Target, a DUF5659 domain-containing protein from Bacteria candidate phyla: MTITMKQQELNTDYYLTSDLAIATALSLWQPIEEINKSNPRKAVFVFKKNKQLNELVEAYFRNELTVSPQTYFNQLRTIKSRLYSEDQT

Starting antibody Fv: VH: QVQLRESGPGLVKPSQTLSLTCTVSGDSITRGNLYWNWIRQRPGRGLEWIGYIHYSGDTDYNPSLRSRIAISLETAKNQLSLRLSSVSAADTAIYYCARGYTEFYYTPLYAKLDFWGQGTLVTVSS VL: DIQMTQSPSSLSASVGDRVTITCRASHNIYDALNWYQQKPGKAPKLLIYARNNLHSGVPSRFSGSGSRTDFTLTISSLQPEDFAAYYCQQVFGHNKTFGQGTRLEIK

Co-folded model of the target and the binder:
Amino acid sequence: MTITMKQQELNTDYYLTSDLAIATALSLWQPIEEINKSNPRKAVFVFKKNKQLNELVEAYFRNELTVSPQTYFNQLRTIKSRLYSEDQT
Amino acid sequence: QVQLRESGPGLVKPSQTLSLTCTVSGDSITRGNLYWNWIRQRPGRGLEWIGYIHYSGDTDYNPSLRSRIAISLETAKNQLSLRLSSVSAADTAIYYCARGYTEFYYTPLYAKLDFWGQGTLVTVSS
Amino acid sequence: DIQMTQSPSSLSASVGDRVTITCRASHNIYDALNWYQQKPGKAPKLLIYARNNLHSGVPSRFSGSGSRTDFTLTISSLQPEDFAAYYCQQVFGHNKTFGQGTRLEIK
């Protein structure tokens, strides 16, 4: 059995990313806690770290995370819609 | 070992363009987890972040300087550059280049400036 | 822009003292805070990244704590080589702003 070594694990309460691709993938399993738009050109997706999230991030970067293409695309569209619309509710 | 070294003219006249080069040895500027930064320190003042560039073209700049900044990579020479246009005495500073490193699984939001050049003083004076 | 306010701007301390330096952010920066040390005439050196992660080769007497808007750098037992300027940097916003710095001097 092959043991995969993590490159490095940060001791943080959150996983923060501006990368829409990984944020879309992670959101299929874990909620986006917040989309922070304080920088209007570079939104930040906020996730709470937990064991599953860490495993998903690791799998994503190892190119081992698989999703349905339609499911991913629909989620990407949903998130893009949230990014480019003002909160009008 | 990773080393960064700034070079360029030490004296620039007002209204001209300040132009600096940072030569990187011991690492490749095209590695995906590296973000290449410029920082300056005006006399008697603290550190001021100027901007970064990533090999993919991802950039961000200090808004107060944004209209005057150009940061670029020269991959054939493993160099990054800074151009700052329309300089004045307020641009007199020590200029540093620095490597922003992020872990493979993280984004620039956790980037750390783990290697710095020794800095180069640029004086803006007639 | 996210402003970073360091406190104090300077302090005097003796070898062996416990020293704390604080940074306050104008906006929530979650864990996205780094600490640097700068000695006169030298480039800054990284101490701590992502709030509380000690950079390789940094002595264990340095530690970081806090979250969101309030952050602290602690030196548990001050050594002669620790007299320097200290800067925090937030990396959450697009403008990766530094605090104004804290000068730590020998008493």

All structures and effects on binding here come from a computational model, not from measurement. Binder residues are labelled heavy-chain or light-chain and numbered sequentially along each chain; unlabelled residues are the target's.

The site spans strands bearing Y14 to T17, E34, N36, V44 and V46, loops around L10 and R41, and a helix bearing F61. At the start, CDR-H3 lies against L10, L16, T17, V44 and F61, while the light chain meets the strands and the loop from L10 to D13.

## Step 1

With heavy-chain D58R and light-chain A50K, predicted recognition is poorer than at the start. No reliable pose emerges, but reversing the heavy-chain charge presumably costs its salt bridge to K42, and the lysine may crowd L10 and T12.

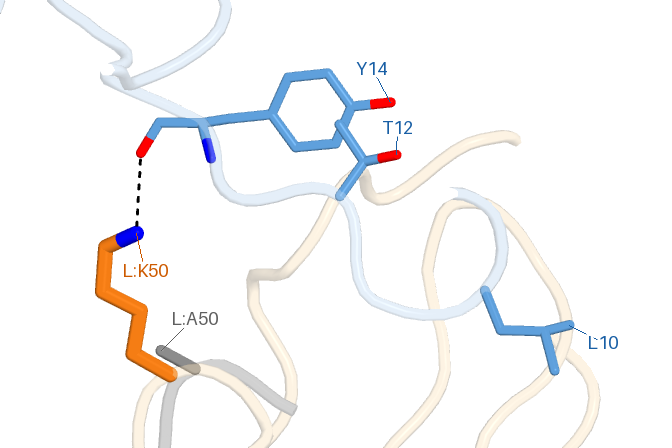
Light-chain A50K near L10, T12 and Y14, with the old side chain gray, the new one orange and target residues blue. These views use one predicted model apiece and draw its polar contacts as dashes; the text counts only contacts that most of the models share.

## Step 2

As a result of heavy-chain Y52W and Y106D and light-chain Y30S, predicted affinity decreases. The light-chain tyrosine lies against Y14, L16 and V46 and hydrogen-bonds to E34, whereas the heavy-chain tyrosines only graze K42 and F61. Serine is therefore the likeliest cause, though the new pose is uncertain.

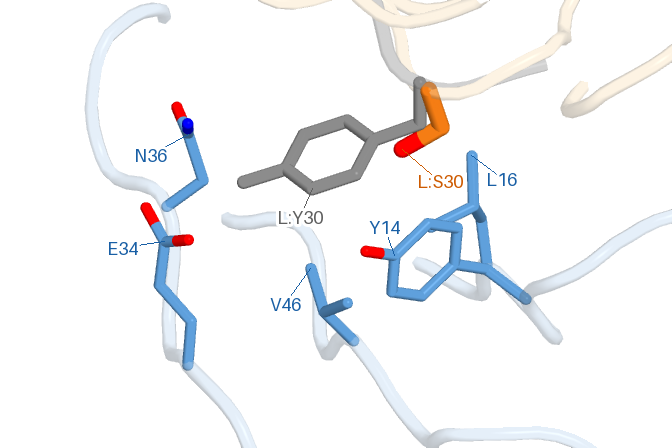
Light-chain Y30S, laid onto the earlier pose, near Y14, L16 and E34.

## Step 3

Logged heavy-chain F104L and light-chain Y30D. Predicted affinity: much worse. The phenylalanine only brushes F61, while aspartate removes a well-packed ring and may repel E34. Without a dependable pose, this remains an inference.

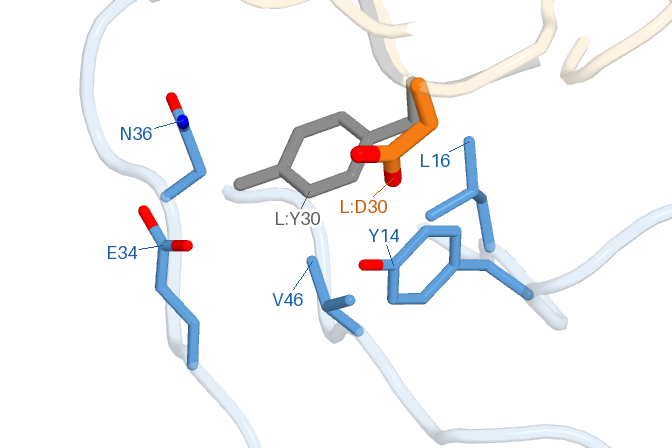
Light-chain Y30D, laid onto the earlier pose, near Y14, E34 and V46.

## Step 4

In the light-chain Y49R variant, modelled recognition about equals that of the current lead. Arginine keeps the tyrosine's contact with L10. CDR-H3 gains K6 but loses contacts with L10, F61 and the Y14 backbone. The mutation is not kept.

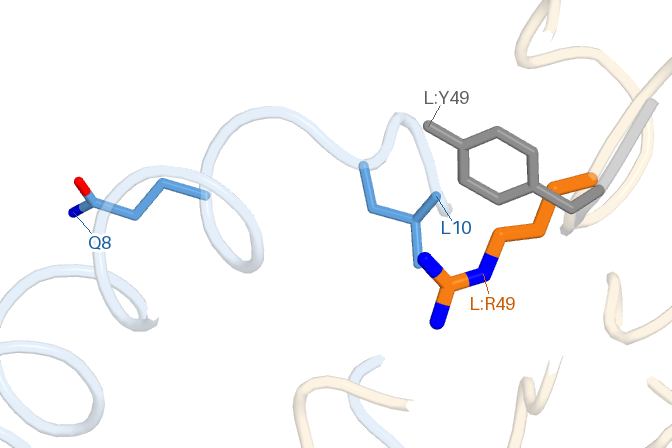
Light-chain Y49R beside Q8 and L10.

## Step 5

After heavy-chain F104N and light-chain Y30F and A50I, predicted affinity roughly holds. The new phenylalanine still meets Y14 and V46 but loses L16 and the E34 hydrogen bond. Isoleucine rests against L10 and T12, and asparagine skims Q7 and Y15. The ring may matter more than its hydroxyl, though a new bond from light-chain H27 to E34 could compensate. The starting design remains the current lead.

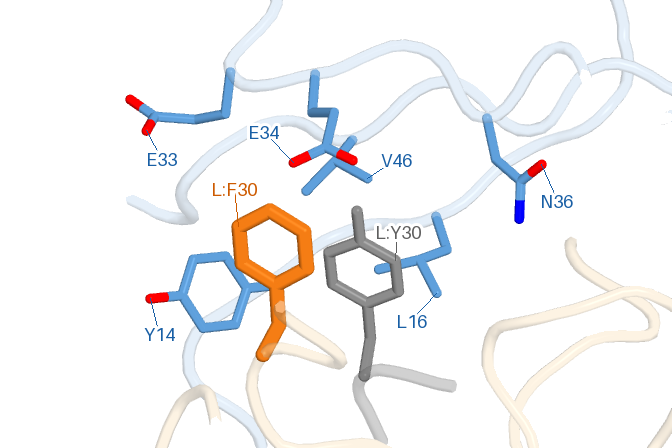
Light-chain Y30F among Y14, L16, E34 and V46.

## Step 6

Logged heavy-chain F104W and K112R. Predicted affinity: improved. Tryptophan grazes M5 instead of F61, and arginine just reaches L10, where lysine has no lasting contact. These faint contacts do not explain the gain. The variant becomes the current lead.

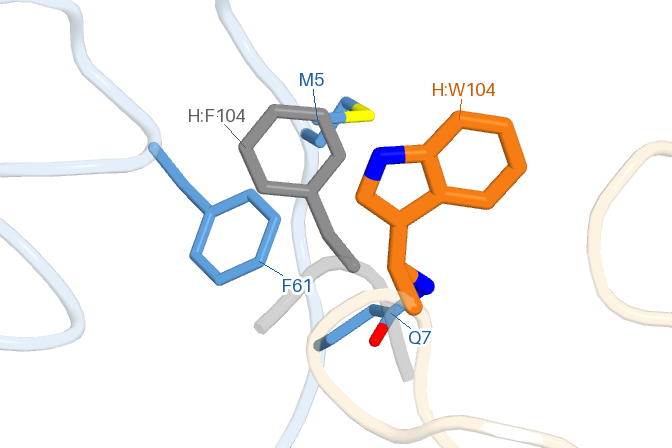
Heavy-chain F104W near M5, Q7 and F61.

## Step 7

With heavy-chain W104E and T107Y and light-chain H55Q, predicted recognition improves over the current lead. Where tryptophan only grazes M5, glutamate lies against F61 and hydrogen-bonds through its backbone to Q8. Neither other new residue holds a target contact, but heavy-chain Y105, Y106 and L109 gain packing with Q8, K49 and T17, respectively. CDR-H3 may sit better, though no single mutation can be credited. All three carry forward.

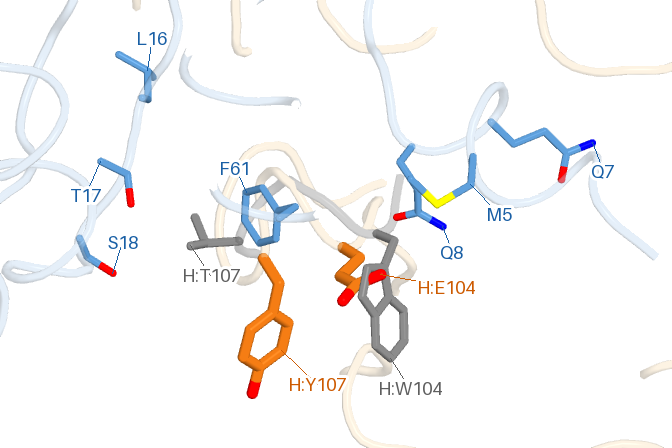
Heavy-chain W104E and T107Y with Q8, L16, T17 and F61.

## Step 8

As a result of light-chain Y49D, R51S and N52Y, expected affinity drops sharply. The original residues respectively cover L10, form a salt bridge with D13 and brush N11. The variant cannot be placed reliably, but losing that packing and charge pairing is a plausible cause.

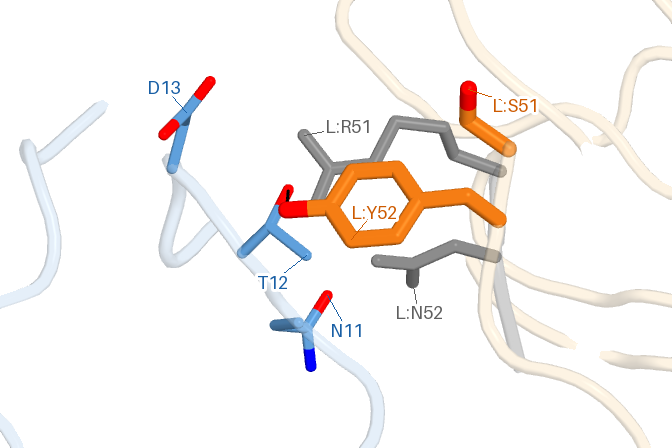
Light-chain N52Y and R51S beside N11, T12 and D13.

## Step 9

Logged heavy-chain Y105E and Y110R and light-chain N53T. Predicted affinity: much worse. In the current lead, heavy-chain Y105 lies along V57, E58 and F61, heavy-chain Y110 covers L10, T12 and L16, and light-chain N53 bonds to the N11 backbone. Charged replacements probably suit the tyrosines' largely nonpolar surroundings poorly, though no trustworthy pose confirms it.

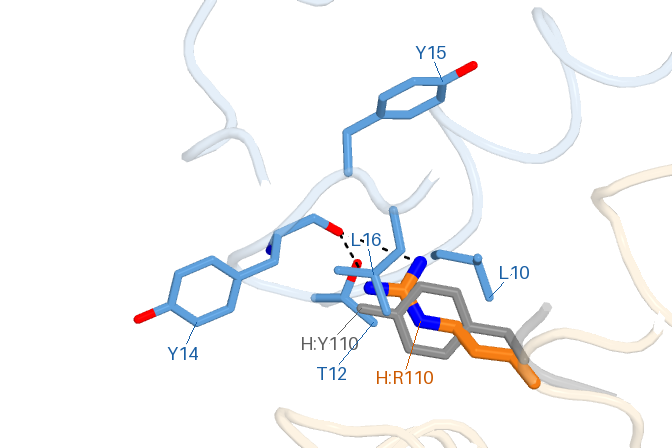
Heavy-chain Y110R near L10, T12, Y14 and L16.

## Step 10

In the heavy-chain Y106W variant, computed recognition is poorer than in the current lead. Tryptophan still meets L10, Y15 and K49 but loses the tyrosine's hydrogen bonds to E9 and K49. Extra ring area apparently cannot replace them.

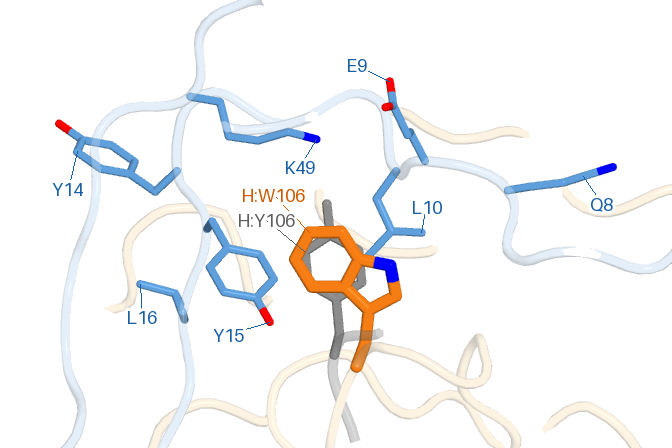
Heavy-chain Y106W among E9, L10, Y15 and K49.

## Step 11

As a result of heavy-chain Y106N, predicted affinity decreases. Asparagine retains only L10 and, as with tryptophan, heavy-chain Y105 loses Q8. Tyrosine's combination of a ring and a polar tip seems to fit better than either replacement.

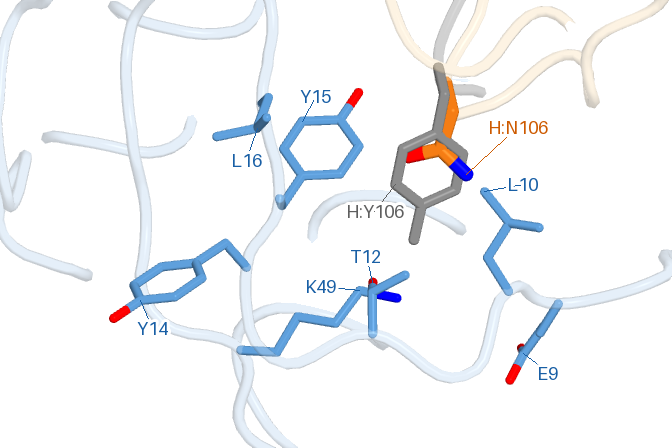
Heavy-chain Y106N near E9, L10, Y15 and K49.

## Step 12

Logged heavy-chain E103T and E104H. Predicted affinity: worsened. Threonine gives up the glutamate's packing with Q8 and L10 and only skims Q7. Histidine keeps F61 but loses the backbone bond to Q8. CDR-H3 also loses packing with K49 and V44, suggesting a wider loosening.

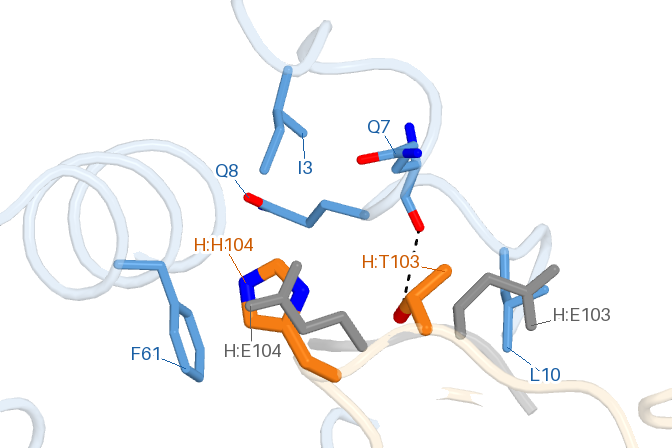
Heavy-chain E103T and E104H with Q7, Q8, L10 and F61.

## Step 13

In the heavy-chain L109F variant, predicted recognition improves over the current lead. Phenylalanine meets the same L16, T17 and V44 as leucine, and its broader face probably covers this largely hydrophobic patch more fully. Heavy-chain Y106 loses its packing with K49 but keeps the hydrogen bond. The mutation carries forward.

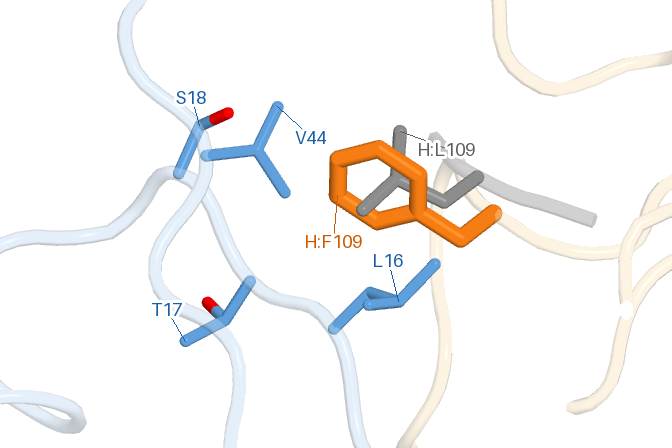
Heavy-chain L109F against L16, T17 and V44.

## Step 14

After heavy-chain Y106R and Y110K, modelled affinity falls steeply. The pose shifts, and arginine leaves the tyrosine's site at L10 and K49 for F61 and a salt bridge with E58. Lysine loses the other tyrosine's hold on L10, T12, Y14 and L16 and sits near the like-charged K49. The new salt bridge apparently cannot offset the lost aromatic packing.

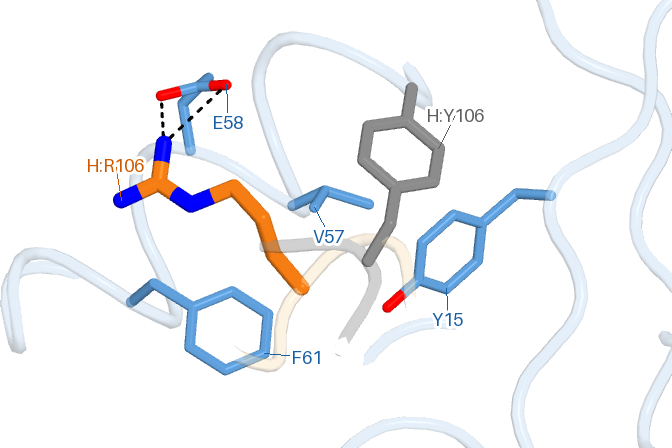
Heavy-chain Y106R near Y15, E58 and F61, with the old binder laid onto the new pose.

## Step 15

Logged heavy-chain D60L and Y110W. Predicted affinity: much worse. Leucine forfeits the aspartate's salt bridge with R41. Tryptophan still covers L10, T12 and L16 but lacks the hydrogen bond to the Y14 backbone. Either polar loss could be responsible.

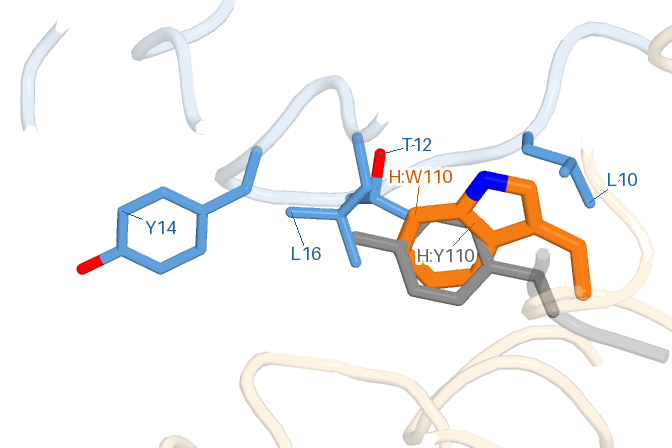
Heavy-chain Y110W among L10, T12, Y14 and L16.

## Step 16

In the light-chain Y30S variant, predicted recognition is far poorer than in the current lead. This isolates a mutation from step 2. No pose is reliable, but serine is presumably too small to cover Y14, L16 and V46 or to reach the tyrosine's hydrogen-bond partners, E34 and N36.

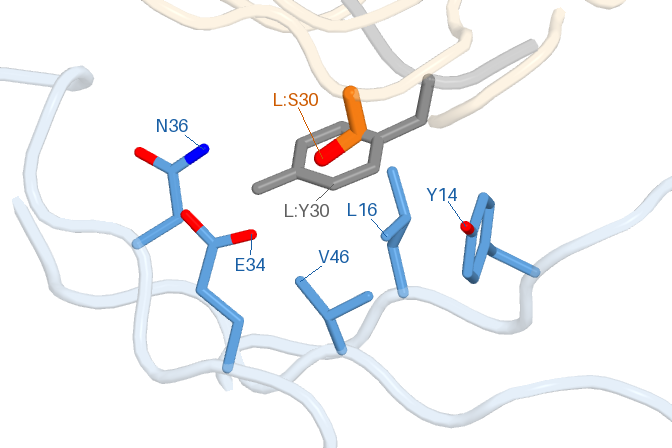
Light-chain Y30S near Y14, L16, E34, N36 and V46.

## Step 17

As a result of heavy-chain D60P and Y106R and light-chain D31N, expected affinity decreases. Asparagine replaces a like-charge approach to D13 with a hydrogen bond, which looks favorable. However, proline loses the R41 salt bridge, arginine trades L10, Y15 and K49 for F61, and heavy-chain Y105 loses Y15, V57 and E58. These losses probably outweigh any benefit.

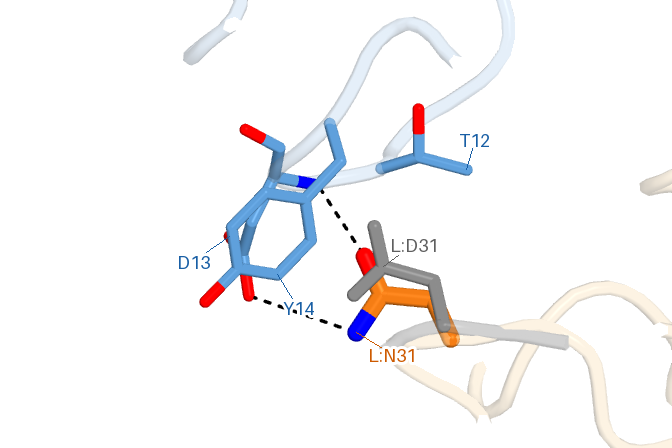
Light-chain D31N beside T12, D13 and Y14.

## Step 18

Logged heavy-chain D60N and light-chain A50L and R51Y. Predicted affinity: much worse. Asparagine loses the salt bridge to R41, tyrosine loses that to D13, and leucine meets T12 rather than L10. The pose shifts, and heavy-chain Y105 again parts from Y15, V57 and E58. The lost charge pairs may help position the antibody, a role that a regained bridge from heavy-chain D58 to K42 seems not to fill.

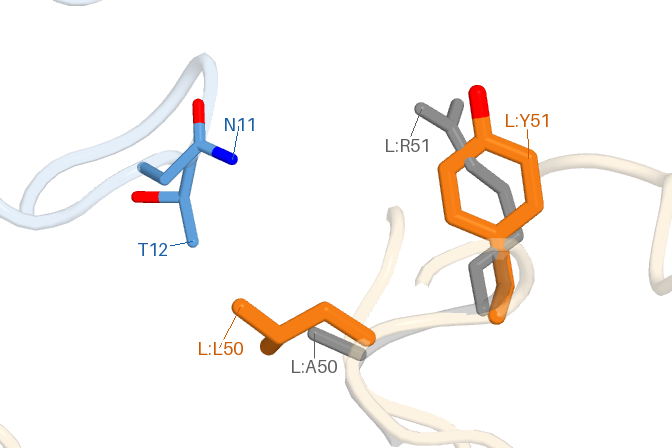
Light-chain A50L and R51Y near N11 and T12, with the old binder laid onto the new pose.

## Final design

The best design comes from step 13 and is predicted to bind far better than the start, with a confidently modelled interface. It carries heavy-chain F104E, T107Y, L109F and K112R and light-chain H55Q.

Final sequence: VH: QVQLRESGPGLVKPSQTLSLTCTVSGDSITRGNLYWNWIRQRPGRGLEWIGYIHYSGDTDYNPSLRSRIAISLETAKNQLSLRLSSVSAADTAIYYCARGYTEEYYYPFYARLDFWGQGTLVTVSS VL: DIQMTQSPSSLSASVGDRVTITCRASHNIYDALNWYQQKPGKAPKLLIYARNNLQSGVPSRFSGSGSRTDFTLTISSLQPEDFAAYYCQQVFGHNKTFGQGTRLEIK

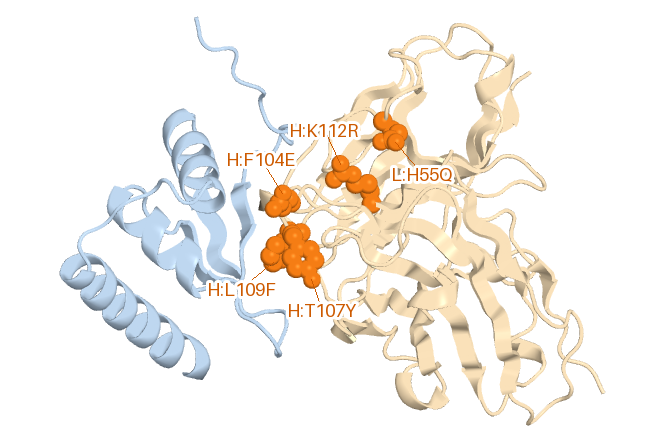
The final complex, target pale blue and binder pale orange, with side chains that differ from the start as orange spheres.

## What the target wants

The predictions favor aromatic side chains across the target's strands. Single mutations support phenylalanine at heavy-chain 109 against L16, T17 and V44, tyrosine at heavy-chain 106 between L10, Y15 and K49, and tyrosine at light-chain 30 over Y14 and V46. Phenylalanine is tolerated at that last position alongside other changes.

Combined mutations suggest, less firmly, keeping heavy-chain Y105 on the helix, heavy-chain Y110 bonded to the Y14 backbone, and heavy-chain E103 and E104. They also favor pairing heavy-chain D60 with R41 and light-chain R51 with D13. The changes to avoid are shrinking or charging the central tyrosines, trading their hydrogen bonds for tryptophan's bulk, and removing those salt bridges.